Designing a minibinder against an allene oxide cyclase barrel-like protein

The target is an allene oxide cyclase barrel-like domain-containing protein from the Terrabacteria group.

Target sequence: MPSAVENPERQRSGQSTVVVVDYDRRVVSPADDSGISLVSTVLTEEFTGSLAGNGVADHVRVVRRDGTDTFTGIERFDGALDGRPGSFVLTAQGYTTARGVVHGRWEVVPGSATGELVGLRGHGVFTFIPECEDAGNAAANDVAERGAAADTLTYWYEAVD

Starting minibinder: MKDYKKMSDRELYKEFAKEAMQQFFNYMSKIAAEEGLDYVEFAENGKLTDEQEQKLVDLYEKGNKKFKEAKKKRQ

Folding the sequences together gives this model.
């Protein structure tokens, strides 16, 4: 039988489009004299492409006076990956530029996958473009309200025992 | 030819977002290749110039404009 070490090098690639379906933004701490505010955004997303399904994410952001930010976050995806049904959890980190463009990376939480995705490992990058002019300083706090992302992933499956 | 009159606002938006993101992937792959990288290597480690980032915004806005025009014509 194949050993547990047989396939760490058999990586696969995928691409997905992500659109925001709904969001909720909460100011955790308003700006003080530094101009920095702390913001939480919870959003629901729809994936099409290699990932096909839905995600629920929560991002916490350090938002600067000029509207740029950095963030960390978590997301549960539920749907299918290249036709295999299941769910998994990811962690993310990234930043928002002055134009409101979000750049991030993410990684599958080991052991989080269910269904036909059991053993899933992987990581990806995403770039999110907000929909409108509201993507300025104030829109950086609402970057997840409307818009779309290009998302890529590199993934593989760990052997199960 | 798609029949936009039968699409909900959400279906219509997803259609144009998908088109915009395909152009995004194409552009990112092109500038990555100019540096000898594939898309993922570039996206994880590369920094976009101001002009390149503006191009990505412009590609999305072009798709968004088509969405708004198609939505208006549905009326």
């Amino acid at each position: 039988m194949p050993s547990a070490v047989e396939n760490p090098e058999r990586q696969r690639s995928g691409q997905s489009t992500v659109v925001v379906v709904d969001y909720d933004r909460r100011v955790v701490s308003p700006a003080d004299d530094s101009g920095i505010s702390l913001v939480s955004t919870v959003l629901t997303e729809e994936f099409t492409g290699s990932l096909a399904g839905n995600g629920v994410a929560d991002h916490v952001r350090v938002v600067r006076r000029d509207g740029t930010d950095t963030f960390t976050g978590i997301e549960r995806f539920d749907g299918a990956l290249d036709g295999r049904p299941g769910s998994f959890v990811l962690t993310a980190q990234g930043y928002t530029t002055a134009r409101g463009v979000v750049h991030g990376r993410w990684e599958v939480v080991p052991g989080s996958a269910t269904g036909e995705l059991v053993g899933l490992r992987g990581h990806g990058v995403f770039t999110f473009i907000p929909e409108c002019e509201d993507a300025g300083n104030a829109a950086a706090n609402d970057v997840a309200e409307r818009g779309a992302a290009a998302d890529t992933l590199t993934y593989w499956y760990e052997a199960v025992d | 030819m798609k029949d936009y009159k039968k699409m909900s606002d959400r279906e219509l938006y997803k259609e144009f977002a998908k088109e915009a993101m395909q152009q995004f992937f194409n552009y990112m792959s092109k500038i990555a290749a100019e540096e000898g990288l594939d898309y993922v290597e570039f996206a994880e480690n590369g920094k976009l110039t101001d002009e390149q980032e503006q191009k990505l915004v412009d590609l999305y806005e072009k798709g968004n404009k088509k969405f708004k025009e198609a939505k208006k014509k549905r009326q």

All structures and binding effects here are computed, and only experiments could confirm them.

Variant 1. We begin with tyrosine in place of Lys14 and proline in place of Glu53. Lys14 forms a salt bridge with target Glu46, while Glu53 forms one with target Arg99 and hydrogen-bonds to target Thr97 and His103. Predicted affinity decreases sharply, and no reliable complex emerges. Both charges are gone, and proline probably also distorts helix 3.

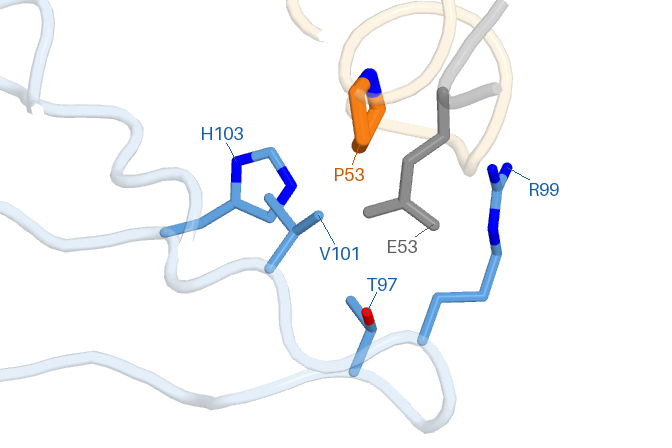
Proline in place of Glu53, near target Thr97, Arg99 and His103, with the old side chain gray, the new one orange and target residues blue. The close-ups each come from a single predicted structure, whose polar contacts are dashed; a bond that most other predictions lack is treated as absent in the text.

Variant 2. Isoleucine goes in place of both Ala43, which touches target Val125, and Tyr60, which lies against target Ile129, Gly147 and Ala148. The pair ranks far worse. Ile43 still meets Val125, but Ile60 reaches only Ile129, and binder Glu44 loses its backbone hydrogen bond to target Arg105. A short, branched side chain may cover too little at position 60.

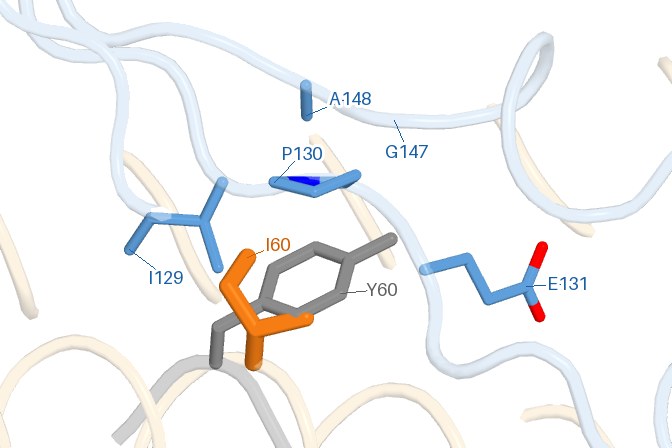
Isoleucine in place of Tyr60, near target Ile129, Gly147 and Ala148.

Variant 3. Helix 1 takes glutamine in place of Tyr13 and arginine in place of Met21. Tyr13 touches target Val19 and hydrogen-bonds to the target backbone at Gly147; Met21 covers target Thr17, Ala149 and Ala150. The predicted loss is large, with no dependable binding mode. These mostly nonpolar surfaces probably suit polar side chains poorly.

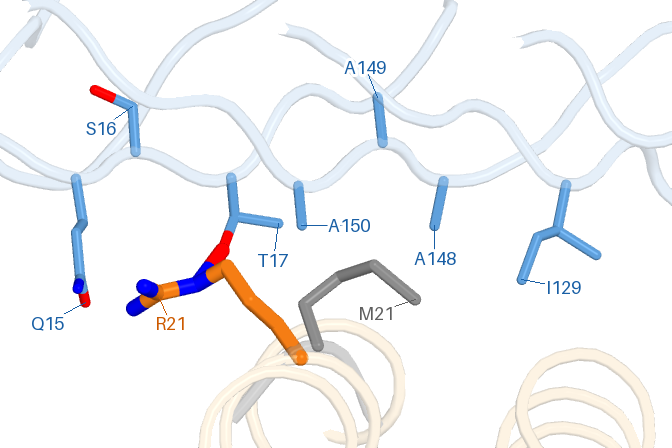
Arginine in place of Met21, near target Thr17, Ala149 and Ala150.

Variant 4. Next comes tyrosine in place of Phe24, which contacts target Thr127, Ile129 and Ala150, and valine in place of Asp50, which pairs with target Arg99. The calculation disfavors this variant. Tyr24 hydrogen-bonds to Thr127 but leaves Ile129, and Val50 only grazes Arg99. The new bond apparently cannot repay the lost packing and salt bridge.

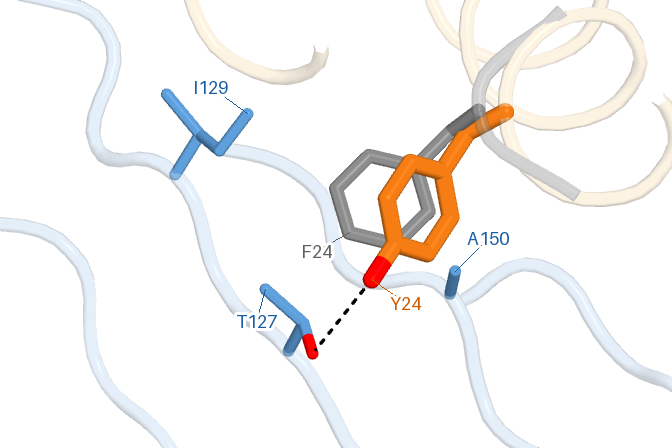
Tyrosine in place of Phe24, near target Thr127, Ile129 and Ala150.

Variant 5. We put arginine in place of Lys14, leucine in place of Phe25 and lysine in place of Glu53. Lys14 and Glu53 pair with target Glu46 and Arg99, respectively, and Phe25 spans target Gln15, Ala150, Asp151 and Thr152. The combination is predicted to impair binding severely, and its placement becomes uncertain. Repulsion between Lys53 and Arg99 is one plausible cause.

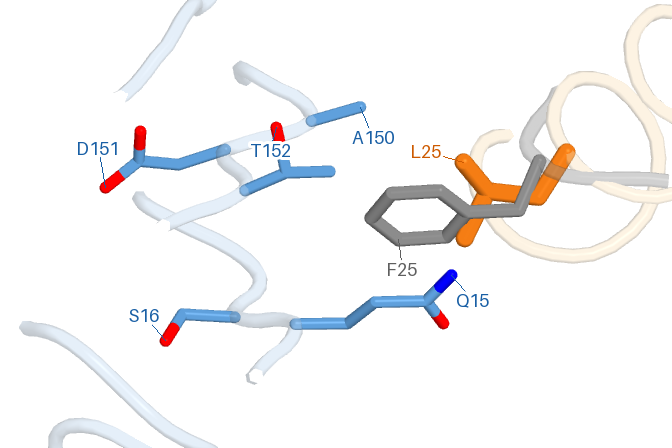
Leucine in place of Phe25, overlaid on the parent's pose near target Gln15, Ala150 and Thr152.

Variant 6. Helix 3 receives lysine in place of Leu56 and valine in place of Tyr60. Leu56 brushes target Ile129, which Tyr60 contacts along with target Gly147 and Ala148. This ranks much worse and yields no trustworthy pose. Adding charge while removing a ring probably leaves Ile129 poorly covered.

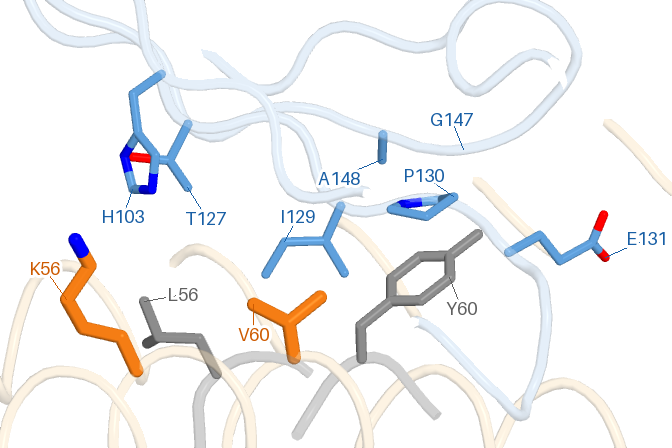
Valine in place of Tyr60 and lysine in place of Leu56, around target Ile129.

Variant 7. Here we have lysine in place of Arg10, serine in place of Ala17 and asparagine in place of Met21. On the target, Arg10 contacts Val21 and Glu46, Ala17 skims Thr17, Val19 and Ala148, and Met21 covers Thr17, Ala149 and Ala150. Predicted affinity decreases. Lys10 keeps the Glu46 salt bridge but loses target Val21, Ser17 has no stable contact, and Asn21 loses Ala149. Thinner nonpolar packing is the likely cost.

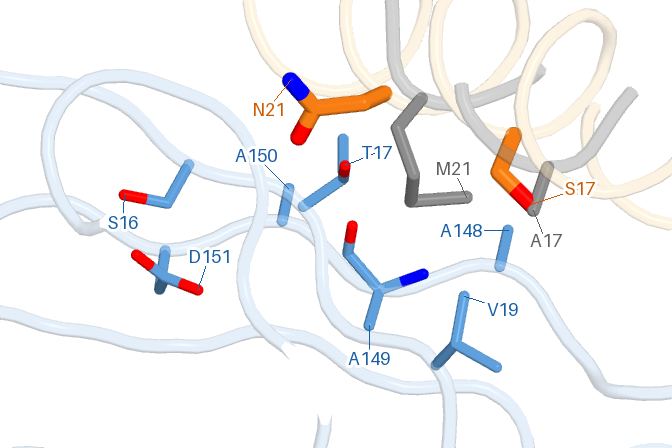
Asparagine in place of Met21 and serine in place of Ala17, near target Thr17, Val19 and Ala150.

Variant 8. The replacements are glycine in place of Ala17, aspartate in place of Phe25 and tyrosine in place of Leu48. Ala17 lightly touches the target around Val19, loop residue Leu48 grazes target His103, and Phe25 rests on target Gln15 and Ala150 through Thr152. A large predicted loss follows, without a credible complex. Glycine may loosen the helix, and Asp25 would bring negative charge near target Asp151.

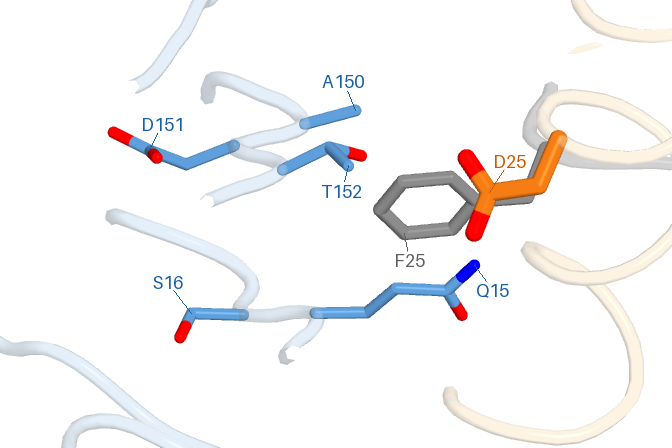
Aspartate in place of Phe25, near target Gln15, Ala150 and Asp151.

Variant 9. Now take asparagine in place of Phe24, proline in place of Asp50 and valine in place of Glu53. Phe24 lies on target Thr127, Ile129 and Ala150, and both acids engage target Arg99. The calculation strongly disfavors the set and cannot place it reliably. Losing both partners of Arg99, along with a hydrophobic contact, could account for this.

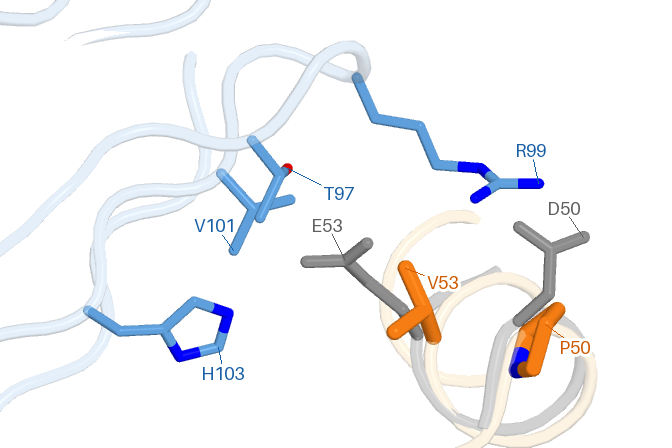
Valine in place of Glu53 and proline in place of Asp50, overlaid on the parent's pose near target Arg99 and His103.

Variant 10. We try valine in place of Met21, which covers target Thr17, Ala149 and Ala150, and lysine in place of Glu61, which just reaches target Cys132. The pair is predicted to improve binding and becomes the parent sequence. Binder Val21 keeps Thr17 and Ala150, Lys61 makes no lasting contact, and binder Tyr60 gains a hydrogen bond to target Glu131. Compact valine may fit these small residues well, though either replacement could be responsible.

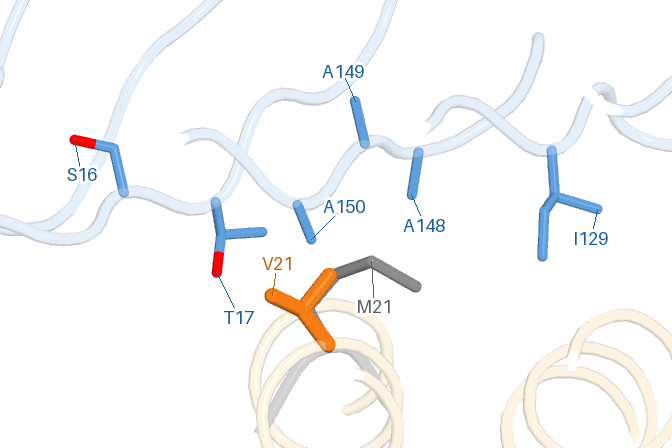
Valine in place of Met21, near target Thr17, Ala149 and Ala150.

Variant 11. Glutamate goes in place of Gln54, which hydrogen-bonds to target Arg99, and phenylalanine in place of Tyr60, which contacts target Ile129, Gly147 and Glu131. Predicted affinity is essentially unchanged, so the parent sequence stays. Both hydrogen bonds disappear, but Glu54 still leans on Arg99, and Phe60 on Ile129 and target Ala148. Packing seems to matter more than the hydroxyl at position 60.

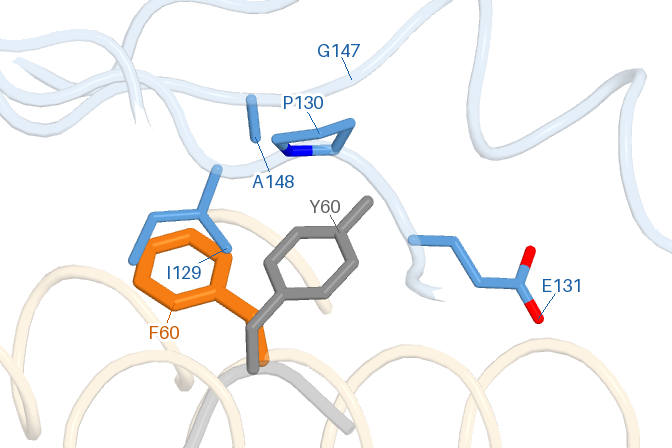
Phenylalanine in place of Tyr60, near target Ile129, Glu131 and Ala148.

Variant 12. Consider arginine in place of Phe25 and lysine in place of Glu53. Phe25 covers target Gln15 and Ala150 through Thr152, while Glu53 contacts target Thr97, Arg99, Val101 and His103. The result ranks far worse, with no convincing pose. Charge reversal beside Arg99 is again a suspect, as is the missing ring.

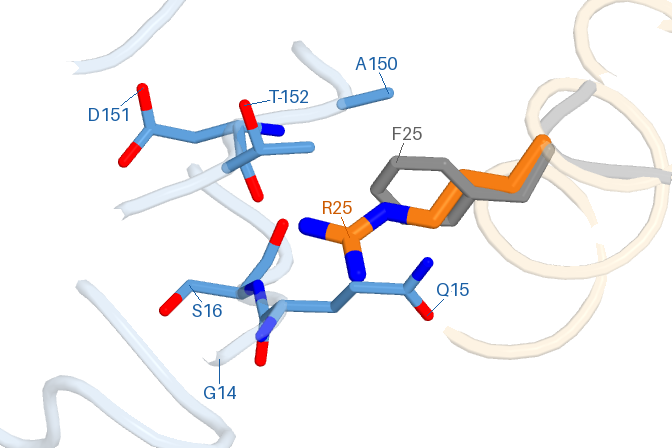
Arginine in place of Phe25, overlaid on the parent's pose near target Gln15, Ala150 and Asp151.

Variant 13. This one has threonine in place of Phe25, leucine in place of Lys47 and glutamate in place of Asp50. Phe25 covers the same target patch, Lys47 sits in a loop without steady target contact, and Asp50 pairs with target Arg99. We see a predicted loss. Glu50 preserves the salt bridge and Leu47 stays clear, but Thr25 only skims target Gln15 and Ala150. That points toward the lost ring, although binder Tyr60 also loses its hydrogen bond to target Glu131.

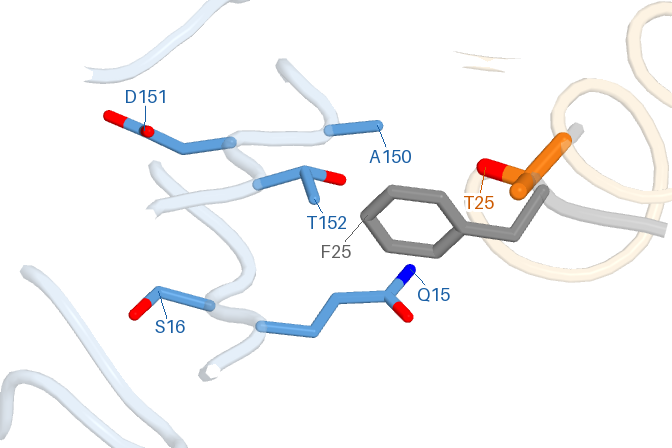
Threonine in place of Phe25, near target Gln15 and Ala150.

Variant 14. Methionine goes in place of both Phe24, currently on target Thr127 and Ala150, and Tyr60, on target Ile129, Gly147 and Glu131. The calculation favors this variant, making it the parent sequence. Both methionines settle against Ile129, Met60 also reaches target Ala148, and binder Val21 picks up target Ala149. Flexible nonpolar chains may fit around Ile129 more easily than rings do.

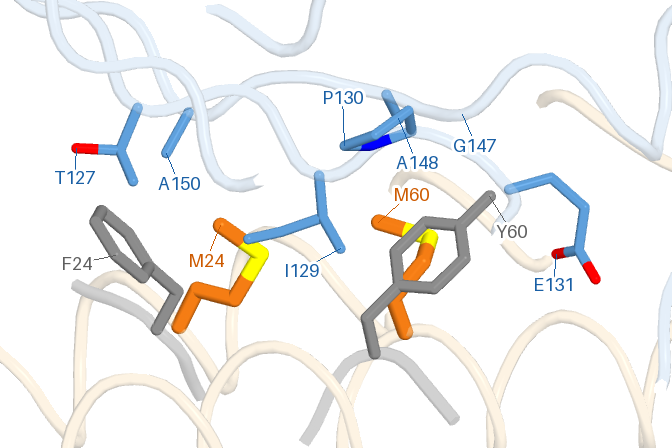
Methionine in place of Tyr60 and Phe24, near target Thr127, Ile129 and Ala148.

Variant 15. We introduce asparagine in place of Tyr13, tyrosine in place of Lys47 and phenylalanine in place of Leu56. Tyr13 contacts target Val19, Ala144 and Gly147, Lys47 is free, and Leu56 touches target Ile129. Predicted affinity decreases steeply. Tyr47 finds target Tyr95 and Phe56 adds target Val101 and Thr127, but Asn13 makes only a hydrogen bond to the target backbone at Glu145. Binder positions 10, 14 and 21 also lose packing, suggesting that Tyr13 helps seat helix 1.

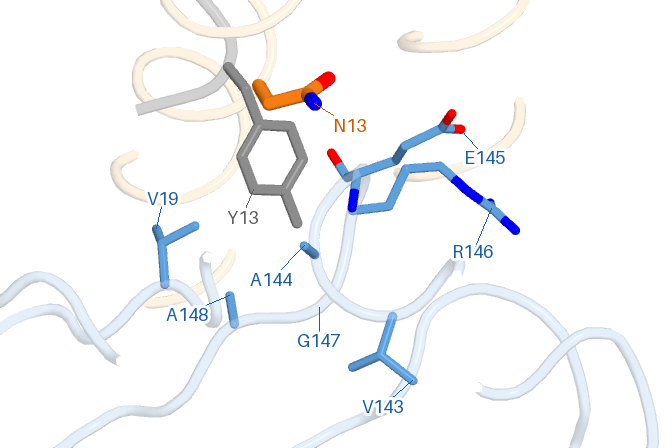
Asparagine in place of Tyr13, near target Val19, Glu145 and Gly147.

Variant 16. Next is tyrosine in place of Leu56, beside target Ile129, and threonine in place of Asn64, which hydrogen-bonds to target Glu131. The pair ranks about level, and the parent sequence is kept. Tyr56 adds target Thr127, while Thr64 touches Glu131 without the hydrogen bond. The two effects may cancel.

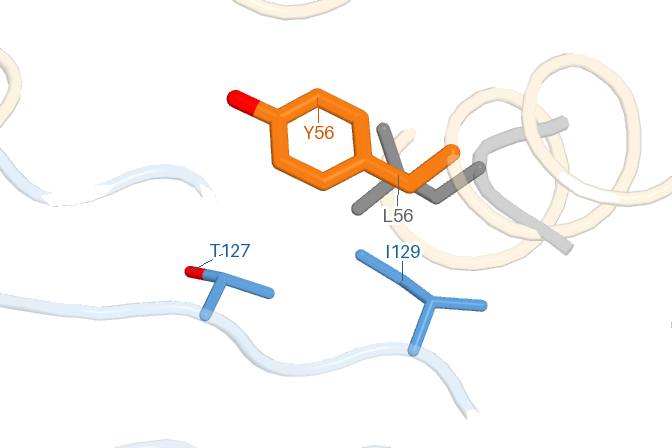
Tyrosine in place of Leu56, near target Thr127 and Ile129.

Variant 17. We place histidine in place of Tyr39, which rests on target Thr152, and aspartate in place of Val57, which grazes target Arg99, Val101 and Ile129. This is predicted to impair binding greatly. His39 keeps Thr152, and Asp57 only brushes Ile129, without pairing with Arg99. An unpaired charge near nonpolar surface may hurt, but the contacts hardly explain so large a drop.

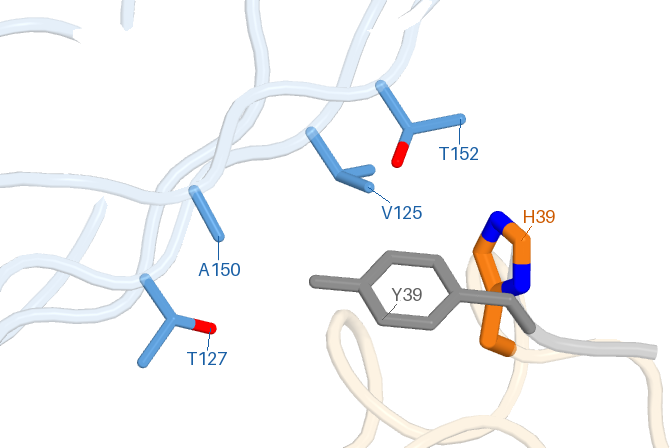
Histidine in place of Tyr39, near target Val125 and Thr152.

Variant 18. Leucine goes in place of Lys18, Met28 and Tyr39. The first two lightly touch target Thr17 and Thr127, respectively, and Tyr39 contacts target Thr152. The trio brings a predicted gain and becomes the parent sequence. Leu18 packs against Thr17 and target Thr48, Leu39 adds target Gln15, and Leu28 has no persistent contact. Binder Glu44 also gains hydrogen bonds to target Arg105 and His123. Broader packing may help, though no single leucine can be credited.

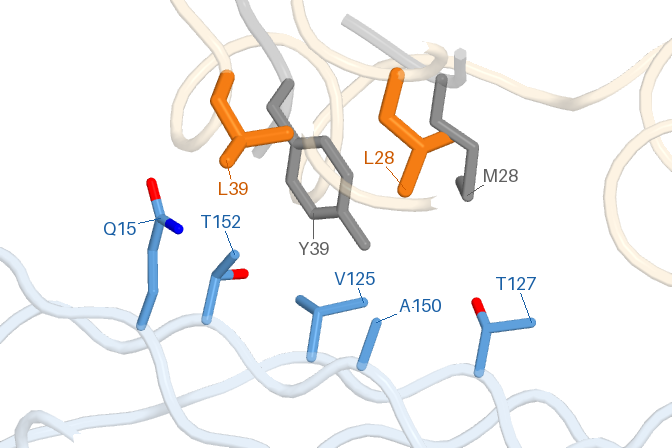
Leucine in place of Tyr39 and Met28, near target Gln15, Thr127 and Thr152.

Variant 19. We test arginine in place of Lys14, leucine in place of Val21 and tyrosine in place of Leu56. On the target, Lys14 pairs with Glu46, binder Val21 covers Thr17, Ala149 and Ala150, and Leu56 skims Thr127 and Ile129. The variant ranks far worse. Arg14 abandons Glu46 for target Thr48, Leu21 trades Thr17 for target Ala148, and binder positions 18, 24 and 25 each lose a contact. Tyr56 packs more widely and appeared in variant 16 without a predicted loss, so disturbed helix 1 contacts are the likelier cause.

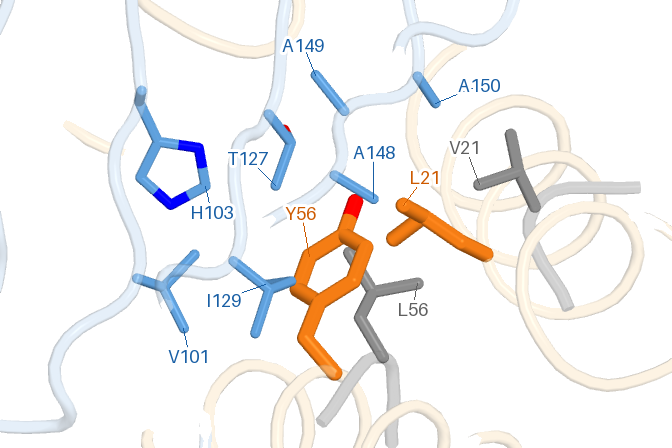
Leucine in place of Val21 and tyrosine in place of Leu56, near target Thr17's opposing surface at Ile129, Ala148 and Ala150.

The best design is variant 18, which accumulates the replacements of variants 10, 14 and 18. It ranks far better than the start, and its interface is predicted with confidence.

Final sequence: MKDYKKMSDRELYKEFALEAVQQMFNYLSKIAAEEGLDLVEFAENGKLTDEQEQKLVDLMKKGNKKFKEAKKKRQ

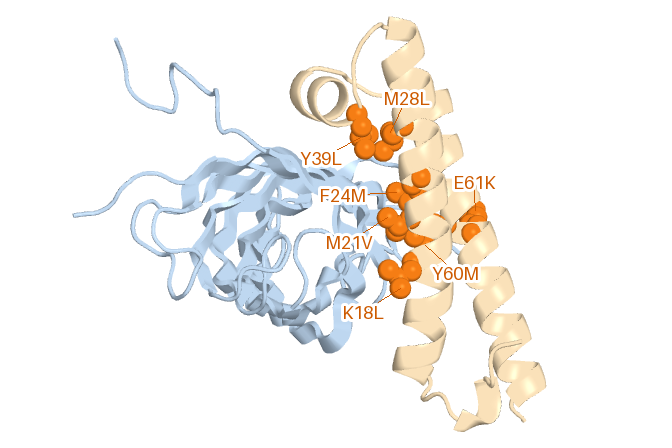
The final complex, with the target pale blue, the binder pale orange and side chains that differ from the start as orange spheres.

So what does this target want? Because replacements always came in groups, the lessons for single positions are inferences. The predictions favor a nonpolar center: compact valine at binder position 21 against target Thr17, Ala149 and Ala150, methionines at 24 and 60 around target Ile129, and leucines at 18 and 39 against target Thr48 and Gln15, respectively. They also favor keeping the rings of Tyr13, over target Val19, and Phe25, over target Gln15 and Ala150.

Around that center, they favor complementary polar groups: binder Arg10 and Lys14 for target Glu46, binder Asp50 and Glu53 for target Arg99, and binder Glu44 for target Arg105 and His123. Every variant replacing Tyr13, Lys14, Phe25 or Glu53 ranks worse. The calculations argue against positive charge at binder position 53, polar side chains at 21, short branched ones at 60, new charges at 56 or 57, and proline or glycine in the contacting helices.